Side-chain swaps in a nanobody designed against ribosome-binding factor A

Target, ribosome-binding factor A from Gammaproteobacteria: MPREFTRSDRVSDAIQRLLGQLIPQEIRDPRVGMVNINGVTVTRDMAYAKVYVTFVGMQDEQASLDAAAVLNKASGFLRTFLAKELSMRTVPKLQFIYDKSAIRGQELSFLIDRAIAEDREHHQDEDDLESGDDEAGNK

Starting nanobody (VHH): EVQLVESGGGLVQPGGSLTLSCAASGFTFSSYAMAWYRQAPGKKRELVAYISITGRTSYMKSVKGRFTISRDNAKNSVYLQMNSLRAEDTAVYYCAADNFATDEEYWGQGTLVTVSS

This is the structural model for those sequences.
Amino acid sequence: MPREFTRSDRVSDAIQRLLGQLIPQEIRDPRVGMVNINGVTVTRDMAYAKVYVTFVGMQDEQASLDAAAVLNKASGFLRTFLAKELSMRTVPKLQFIYDKSAIRGQELSFLIDRAIAEDREHHQDEDDLESGDDEAGNK
Amino acid sequence: EVQLVESGGGLVQPGGSLTLSCAASGFTFSSYAMAWYRQAPGKKRELVAYISITGRTSYMKSVKGRFTISRDNAKNSVYLQMNSLRAEDTAVYYCAADNFATDEEYWGQGTLVTVSS
Repeated sequence: MPREFTRSDRVSDAIQRLLGQLIPQEIRDPRVGMVNINGVTVTRDMAYAKVYVTFVGMQDEQASLDAAAVLNKASGFLRTFLAKELSMRTVPKLQFIYDKSAIRGQELSFLIDRAIAEDREHHQDEDDLESGDDEAGNK
Repeated sequence: EVQLVESGGGLVQPGGSLTLSCAASGFTFSSYAMAWYRQAPGKKRELVAYISITGRTSYMKSVKGRFTISRDNAKNSVYLQMNSLRAEDTAVYYCAADNFATDEEYWGQGTLVTVSS
């Protein structure tokens, strides 16, 4: 079997698939609307899951940021469903991140979270995130 | 000894249908989430369909509406009904079982699906 799939990869896949079902069923706040889960990254120690999202038909960036904030406030509630479906006592803490452009924010988030301080400004100037690929929800 | 044995792969024309089956043994099937993955030559393996221990299903976007995953816990089996097959569905399809509580994963050997006219 291929060696490229780790436990964190399989948990990431499961969380992505389950959240895609759970959010429309359980989150009733109208600010959220229809959500695309673009990707999930789970840390190796299973402590955190970064969930990259976009919101269908939502053109206002502030509205998207507000919707992500609603999801973040609901993260504990969503974790209870994940714990049941995965039979895990400790499910990763969920952080919903608005995926503003086709360039996924995971590389920027990892660099910022890891306090890596090399050439952060240059990637903002050269490849404007709003000019990247906008593959929200179709991959 | 744990086994996942896929069957039902083969050559089919575009627009055709196949049913993949995966028979499981050697573990408590109802405690495992089940999935079908596929891998085409030179490409990354991708999750095609997923079914949780409580029966919630999910699909990759390109197969939703065409493929259906189901499980029969009494027969220790998971199925993938594939309809309206396309050339891009050509791949080796793998059955996978995951118990995230015990960190146990199992994989089948794969069954080849070829969609060609």

The site was mostly helical. The binder's CDR3 lay against target Arg7, Arg10 and a nonpolar patch of Val11, Ala14, Leu86 and Met88. CDR2 covered target Glu85 and the helix face from Ala14 to Gln25, while the framework reached target Phe5, Asp13 and Arg17. Numbering is sequential along each chain and follows no antibody scheme.

All structures and changes in binding were computed, and none was checked by measurement. Each step swapped residues in the best binder so far, the incumbent, and was compared with it.

Step 1. Tyr50 to Ala was combined with Phe100 to Gln. Tyr50, in CDR2, had rested on target Ala14, Arg17 and Leu18, and Phe100, in CDR3, on target Arg10 and the nonpolar patch. The predicted effect was strongly negative, and the starting design remained the incumbent. The variant could not be placed reliably on the target. Removing two aromatic rings probably cost too much hydrophobic contact, although their shares could not be separated.

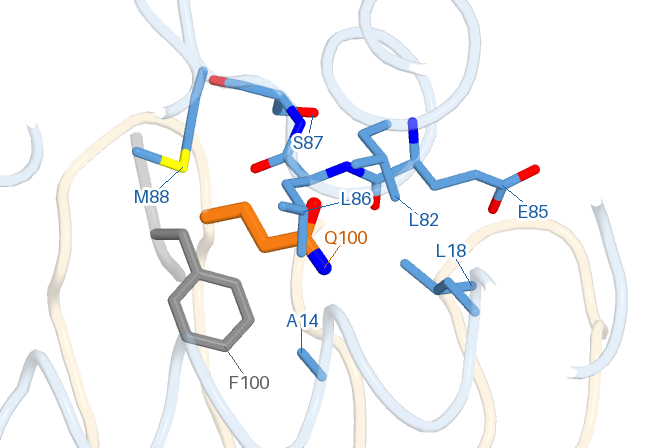
Phe100 to Gln, overlaid on the earlier pose, with the old side chain gray, the new one orange, and target residues including Ala14, Leu86 and Met88 blue. Here and below, any dashes link polar atoms that lie close in one sampled model; the text goes by what most predictions agree on, which may be fewer bonds.

Step 2. Asp98 to Glu lengthened a CDR3 side chain that formed a salt bridge with target Arg10. Computed binding went down, and the swap was dropped. No dependable binding geometry emerged. Because the charge was unchanged, the position appeared sensitive to the reach of its carboxylate.

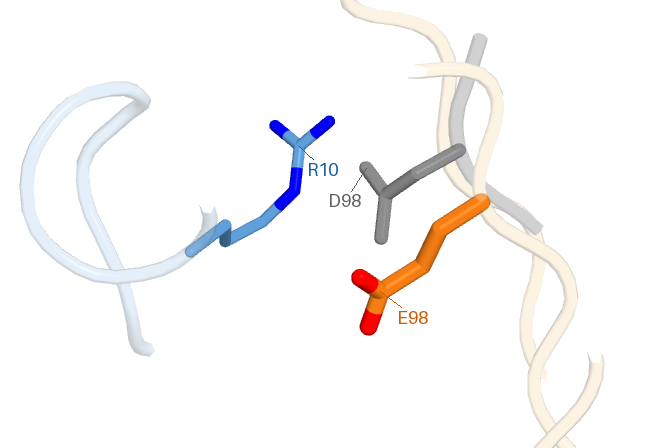
Asp98 to Glu beside target Arg10.

Step 3. Glu105 to Phe replaced another CDR3 acid paired with target Arg10. The swap was predicted to be beneficial and was carried forward. Phe105 lay against Arg10 without the salt bridge, and binder Arg45, Tyr50 and Tyr59 lost contacts with target Phe5, Ala14 and Arg17, respectively. With binder Asp98 and Asp103 still supplying negative charge, a ring covering the arginine may have been worth more than another acid.

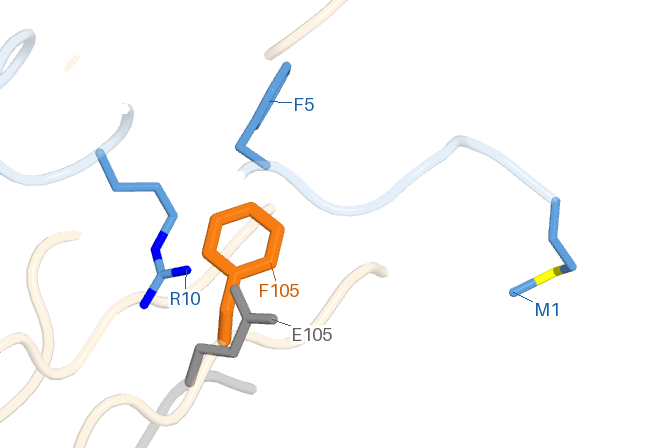
Glu105 to Phe with target Met1, Phe5 and Arg10.

Step 4. Ser52 to Thr in CDR2 accompanied Asp103 to Gln in CDR3. Ser52 had hydrogen-bonded to target Glu85, while Asp103 had touched target Arg7 and paired with Arg10. The modelled interface deteriorated, so neither swap was kept. Thr52 retained the hydrogen bond, and Gln103 still touched Arg7 but made no salt bridge. Binder Arg56 gained a hydrogen bond to target Gln21 and left Leu22. Either the added methyl group or the loss of charge without compensating contact could have been responsible.

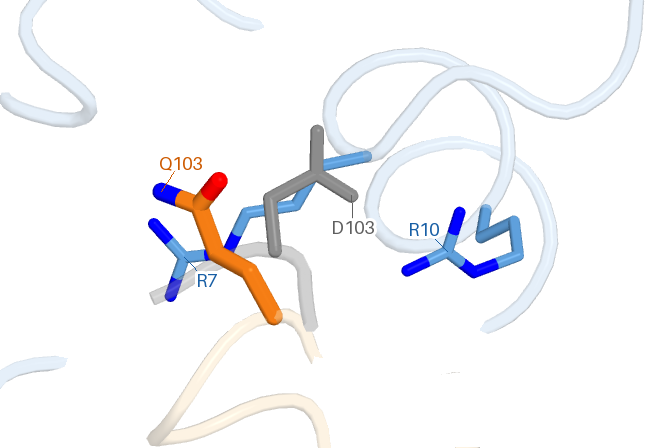
Asp103 to Gln with target Arg7 and Arg10.

Step 5. Phe100 to Asp and Ala101 to Ser altered adjacent CDR3 residues. Phe100 had covered the nonpolar patch, whereas Ala101 had only grazed target Arg7 and Leu86 to Met88. The pair was predicted to weaken binding greatly and was discarded. The complex could not be modelled with confidence. A carboxylate facing nonpolar surface was the likelier cause, since burying a charge strips it of water, but neither swap was tested alone.

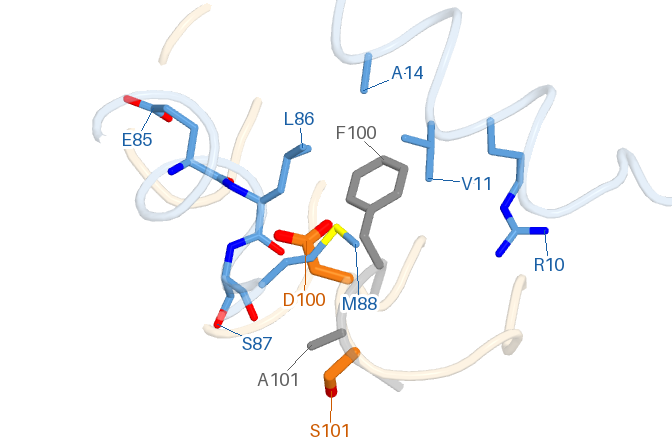
Phe100 to Asp and Ala101 to Ser, overlaid on the earlier pose near target Val11, Leu86, Ser87 and Met88.

Step 6. Phe100 to Trp was made together with Asp103 to Trp, changing both the ring on the nonpolar patch and the acid beside target Arg7 and Arg10. Computed binding went down sharply, and the incumbent stood. The variant had no well-defined position on the target. Two indoles so close together in CDR3 may have crowded each other, which would not rule out either one separately.

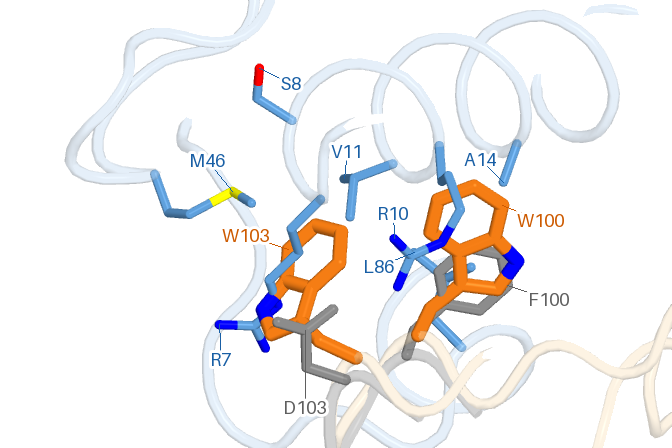
Phe100 to Trp and Asp103 to Trp, overlaid on the earlier pose near target Arg7, Arg10, Val11 and Met46.

Step 7. Thr54 to Arg and Arg56 to Leu were both in CDR2. Thr54 had hydrogen-bonded to target Glu85. Arg56 had lain across target Leu18 and Leu22, with a hydrogen bond to Gln25 and a salt bridge to Glu85. The modelled interface improved, and both swaps entered the incumbent. Arg54 took over the salt bridge, despite the nearby positive charge of target Lys84, and Leu56 contacted target Leu18, Gln21, Leu22 and Glu85. The pair plausibly gave the target leucines a nonpolar partner while keeping Glu85 engaged.

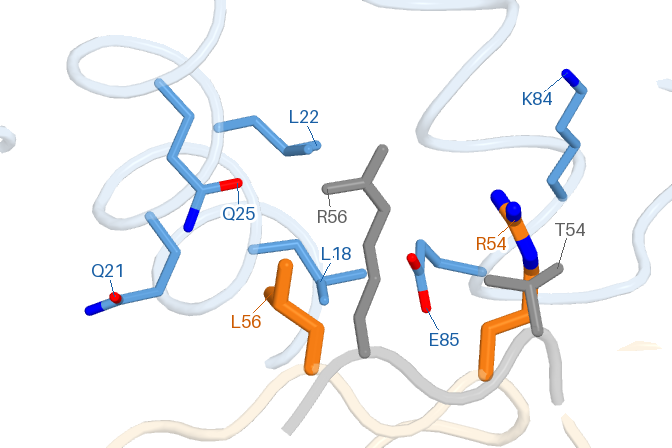
Arg56 to Leu and Thr54 to Arg with target Leu18, Leu22, Lys84 and Glu85.

Step 8. Arg54 to Ser was coupled with Phe105 to Glu. Arg54 had touched target Lys84 and paired with Glu85, and Phe105 in this incumbent had touched target Phe5 and Arg10. The combination was predicted to be strongly deleterious and was set aside. No trustworthy model of its contacts was obtained. Reversing step 3 probably contributed, and shortening residue 54 may have added to the loss.

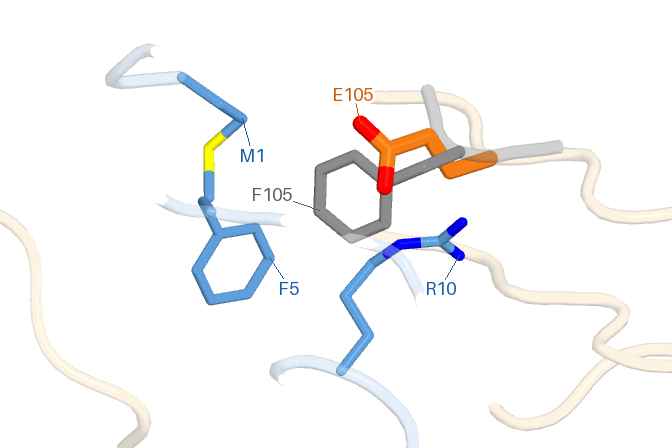
Phe105 to Glu with target Met1, Phe5 and Arg10.

Step 9. Ile53 to Lys and Arg54 to Thr changed CDR2 neighbours. Ile53 had rested on target Glu85 and Ser87, and Arg54 had supplied the salt bridge to Glu85. The predicted effect was negative, leaving the incumbent in place. The binder shifted, with Lys53 hydrogen-bonding to Ser87, Thr54 hydrogen-bonding to Glu85, and binder Ala101 meeting Ser87. These contacts may not have repaid the loss of the isoleucine's packing and the ion pair.

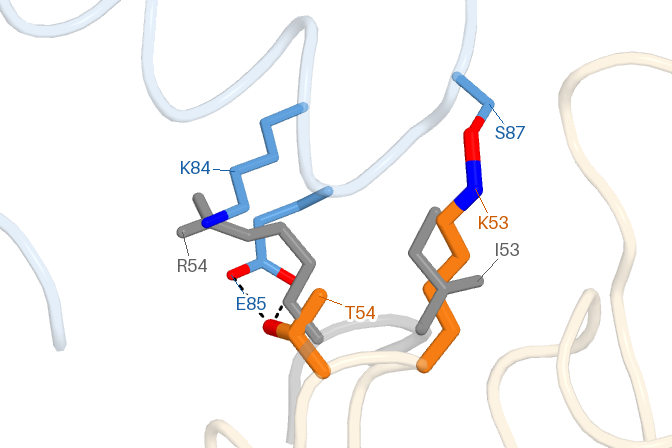
Ile53 to Lys and Arg54 to Thr with target Lys84, Glu85 and Ser87.

Step 10. Leu56 to Lys changed the residue lying on target Leu18, Gln21, Leu22 and Glu85. The modelled interface deteriorated markedly, and leucine was retained. Lys56 hydrogen-bonded to target Gln25 but, unlike the original arginine, formed no salt bridge with Glu85. Binder Tyr50 and Ile53 lost contact with target Arg17 and Glu85, respectively, although binder Arg45 regained target Phe5. An unpaired charge beside the target leucines was the probable penalty.

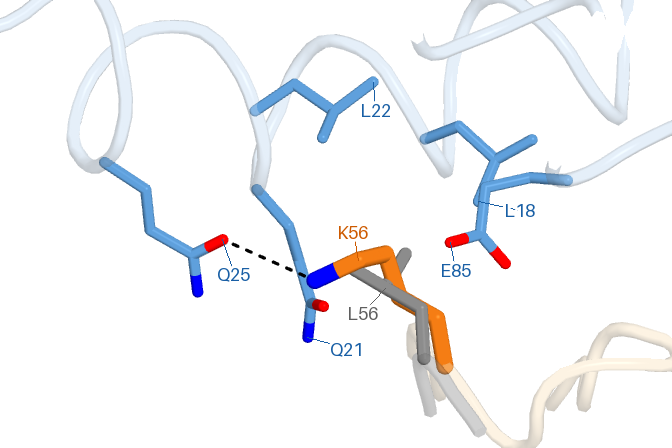
Leu56 to Lys with target Leu18, Leu22, Gln25 and Glu85.

Step 11. Leu56 to Phe was joined by Ser58 to Gly, also in CDR2. Leu56 had covered target Leu18 and Leu22, and Ser58 had abutted target Arg17. The pair was predicted to strengthen binding greatly and was carried forward. The binder repositioned, Phe56 additionally reached target Phe81, and Gly58 only skimmed Arg17 and Leu18. In the framework, Arg45 met target Phe5, and Leu47 gained contact with target Asp13 and a backbone hydrogen bond to Arg17. Binder Tyr50 and Ile53 lost some contacts. The ring probably filled the hydrophobic surface better, while glycine may have allowed a closer approach to the helix.

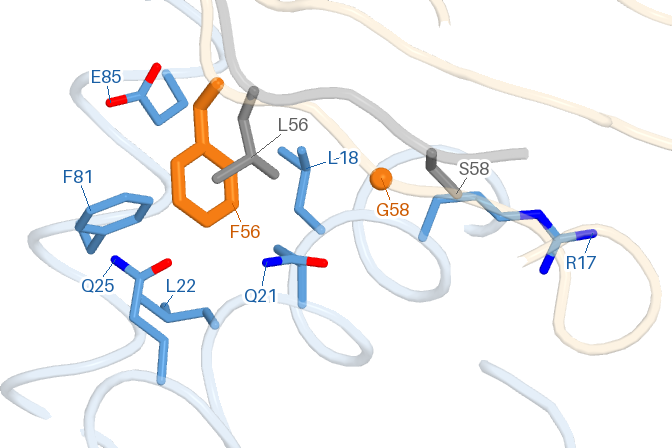
Leu56 to Phe and Ser58 to Gly with target Arg17, Leu18, Leu22 and Phe81.

Step 12. Gly58 to Thr was made with Phe100 to Glu. Gly58 had sat at the edge of target Arg17 and Leu18, and Phe100 had contacted target Arg7, Arg10, Val11, Leu86 and Met88. Computed binding went down steeply, and both swaps were rejected. The variant's placement was uncertain. As in step 5, an acid probably suited the nonpolar patch poorly, and a branched residue at 58 may also have obstructed the helix.

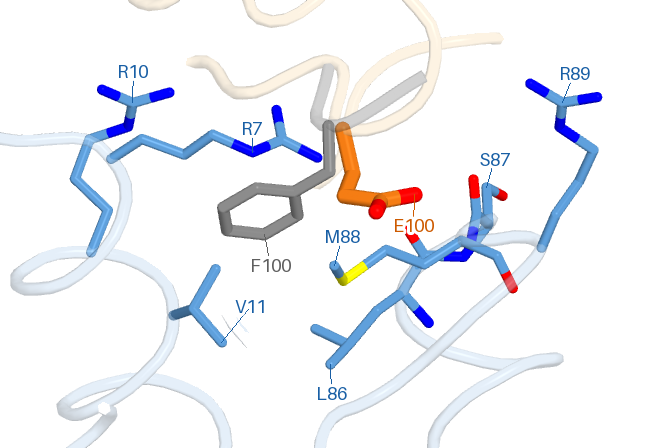
Phe100 to Glu, overlaid on the earlier pose near target Arg10, Val11, Leu86 and Met88.

Step 13. Asp103 to Trp was tested alone, replacing an acid that now formed salt bridges with target Arg7 and Arg10. The swap was predicted to be roughly neutral, and the incumbent kept its aspartate. Trp103 lay against target Arg7, Val11, Met46 and Met88, and its backbone hydrogen-bonded to Arg10. Binder Phe100 lost its backbone hydrogen bond to Arg7. Broader packing apparently offset the lost polar interactions.

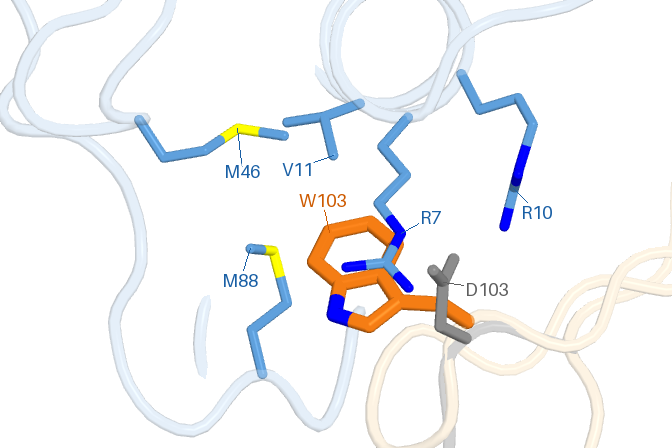
Asp103 to Trp with target Arg7, Arg10, Val11, Met46 and Met88.

Step 14. Arg54 to Tyr replaced the side chain that touched target Lys84 and paired with Glu85. Computed binding was essentially unchanged, so arginine stayed. Tyr54 touched both residues without a salt bridge, and binder Phe105 lost contact with target Phe5. The ion pair seemed dispensable, perhaps because repulsion from Lys84 had cancelled part of its benefit.

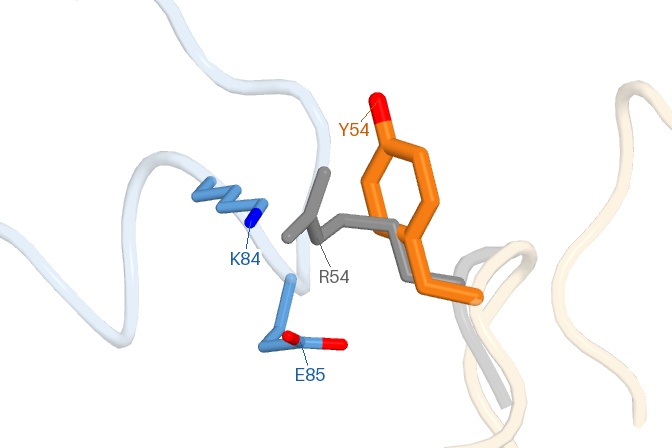
Arg54 to Tyr with target Lys84 and Glu85.

Step 15. Arg54 to Asn and Asp98 to Ala replaced salt-bridge partners of target Glu85 and Arg10, respectively. The predicted effect was large and negative, and the incumbent was retained. No reliable complex was obtained. Since position 54 had tolerated losing its charge and position 98 had been sensitive even to glutamate, the removal of Asp98 was the likelier cause.

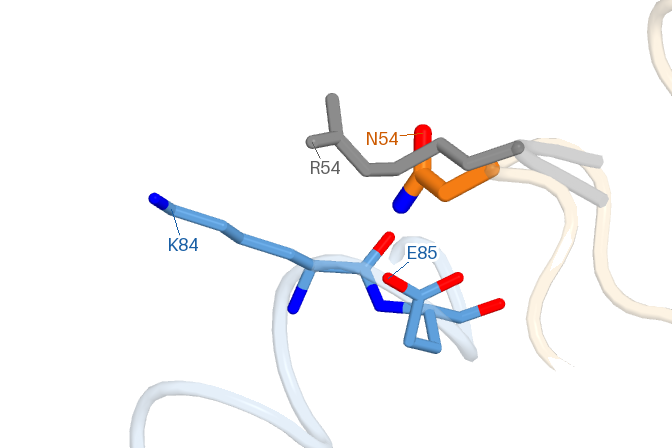
Arg54 to Asn, overlaid on the earlier pose near target Lys84 and Glu85.

Step 16. Ser52 to Gly was combined with Phe100 to Trp. Ser52 had hydrogen-bonded to target Glu85, and Phe100 had covered the nonpolar patch with its backbone bonded to target Arg7. Computed binding went up, and both swaps were adopted. Trp100 touched the same residues as Phe100 but lacked that backbone bond. Gly52 made little contact, while binder Ile53 gained backbone hydrogen bonds to Glu85 and contact with target Ser87. Binder Arg54 lost its salt bridge. Glycine may have let the CDR2 backbone close on Glu85, and the indole may have covered the patch more fully, but neither effect was isolated.

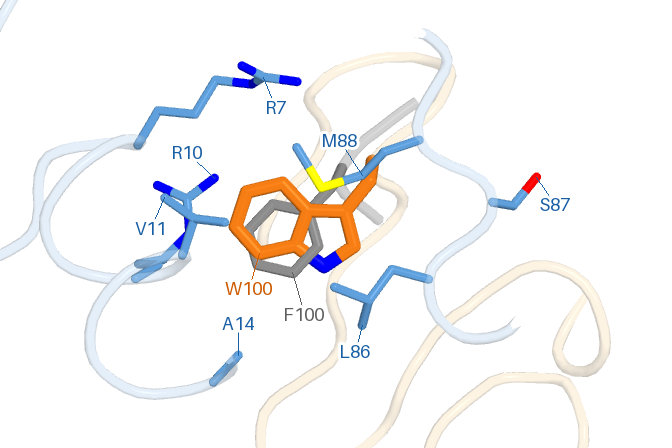
Phe100 to Trp with target Arg7, Arg10, Val11, Leu86 and Met88.

Step 17. Gly58 to Ser and Trp100 to Phe restored two starting residues. Gly58 had brushed target Arg17, Leu18 and Gln21, and Trp100 had spanned target Arg7, Arg10 and the nonpolar patch. The pair was predicted to weaken binding severely and was not kept. The binder moved, Ser58 met Arg17, and Phe100 recovered its backbone bond to Arg7. The backbone of binder Thr57 bonded to target Gln21, but binder Arg45, Leu47 and Tyr50 lost target Phe5, Asp13 and Ala14, respectively. Because Phe100 had served well alongside Gly58 in step 11, suspicion fell mainly on the serine, which may have displaced the framework.

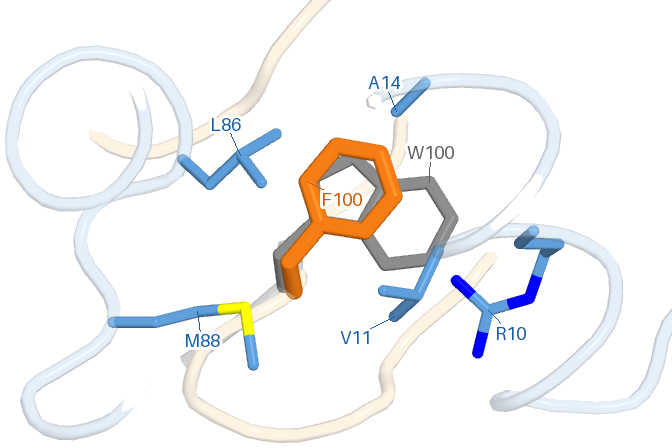
Trp100 to Phe, with the old binder overlaid on the new pose near target Arg10, Val11, Ala14, Leu86 and Met88.

The best design was the incumbent from step 16, which differed from the start at Gly52, Arg54, Phe56, Gly58, Trp100 and Phe105. Its predicted binding was far better than that of the start, and its interface was modelled with confidence.

Final nanobody: EVQLVESGGGLVQPGGSLTLSCAASGFTFSSYAMAWYRQAPGKKRELVAYIGIRGFTGYMKSVKGRFTISRDNAKNSVYLQMNSLRAEDTAVYYCAADNWATDEFYWGQGTLVTVSS

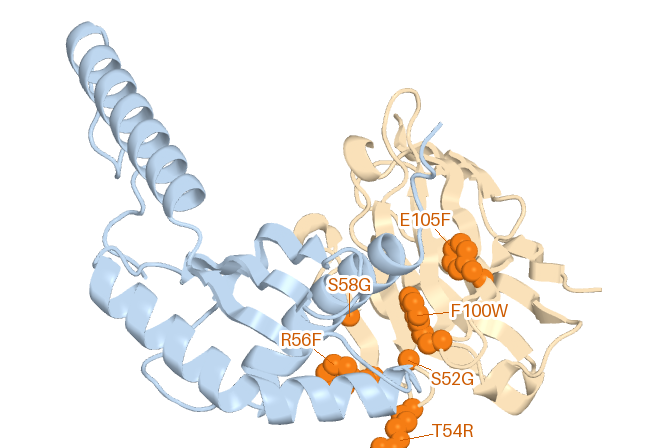
The final complex, with the target pale blue, the binder pale orange and the side chains that differ from the start as orange spheres.

Overall, the predictions favored aromatic side chains on two hydrophobic surfaces of this target. Binder position 100 suited Trp or Phe over target Val11, Leu86 and Met88, and position 56 suited Phe beside target Leu22 and Phe81. Around target Arg10, they favored the short acid Asp98 and the ring of Phe105, with either Asp or Trp at 103 when residue 100 was Phe. Glycine was favored at binder positions 52 and 58, probably to allow close approach, although each arrived with an aromatic swap. Near target Glu85, binder Ile53 was retained and position 54 accepted Arg or Tyr. The predictions argued against Lys at 56 and Glu at 98. On the evidence of paired swaps, they also disfavored polar or acidic residues at 100, Ala at 98, Ser or Thr at 58, and tryptophans at both 100 and 103.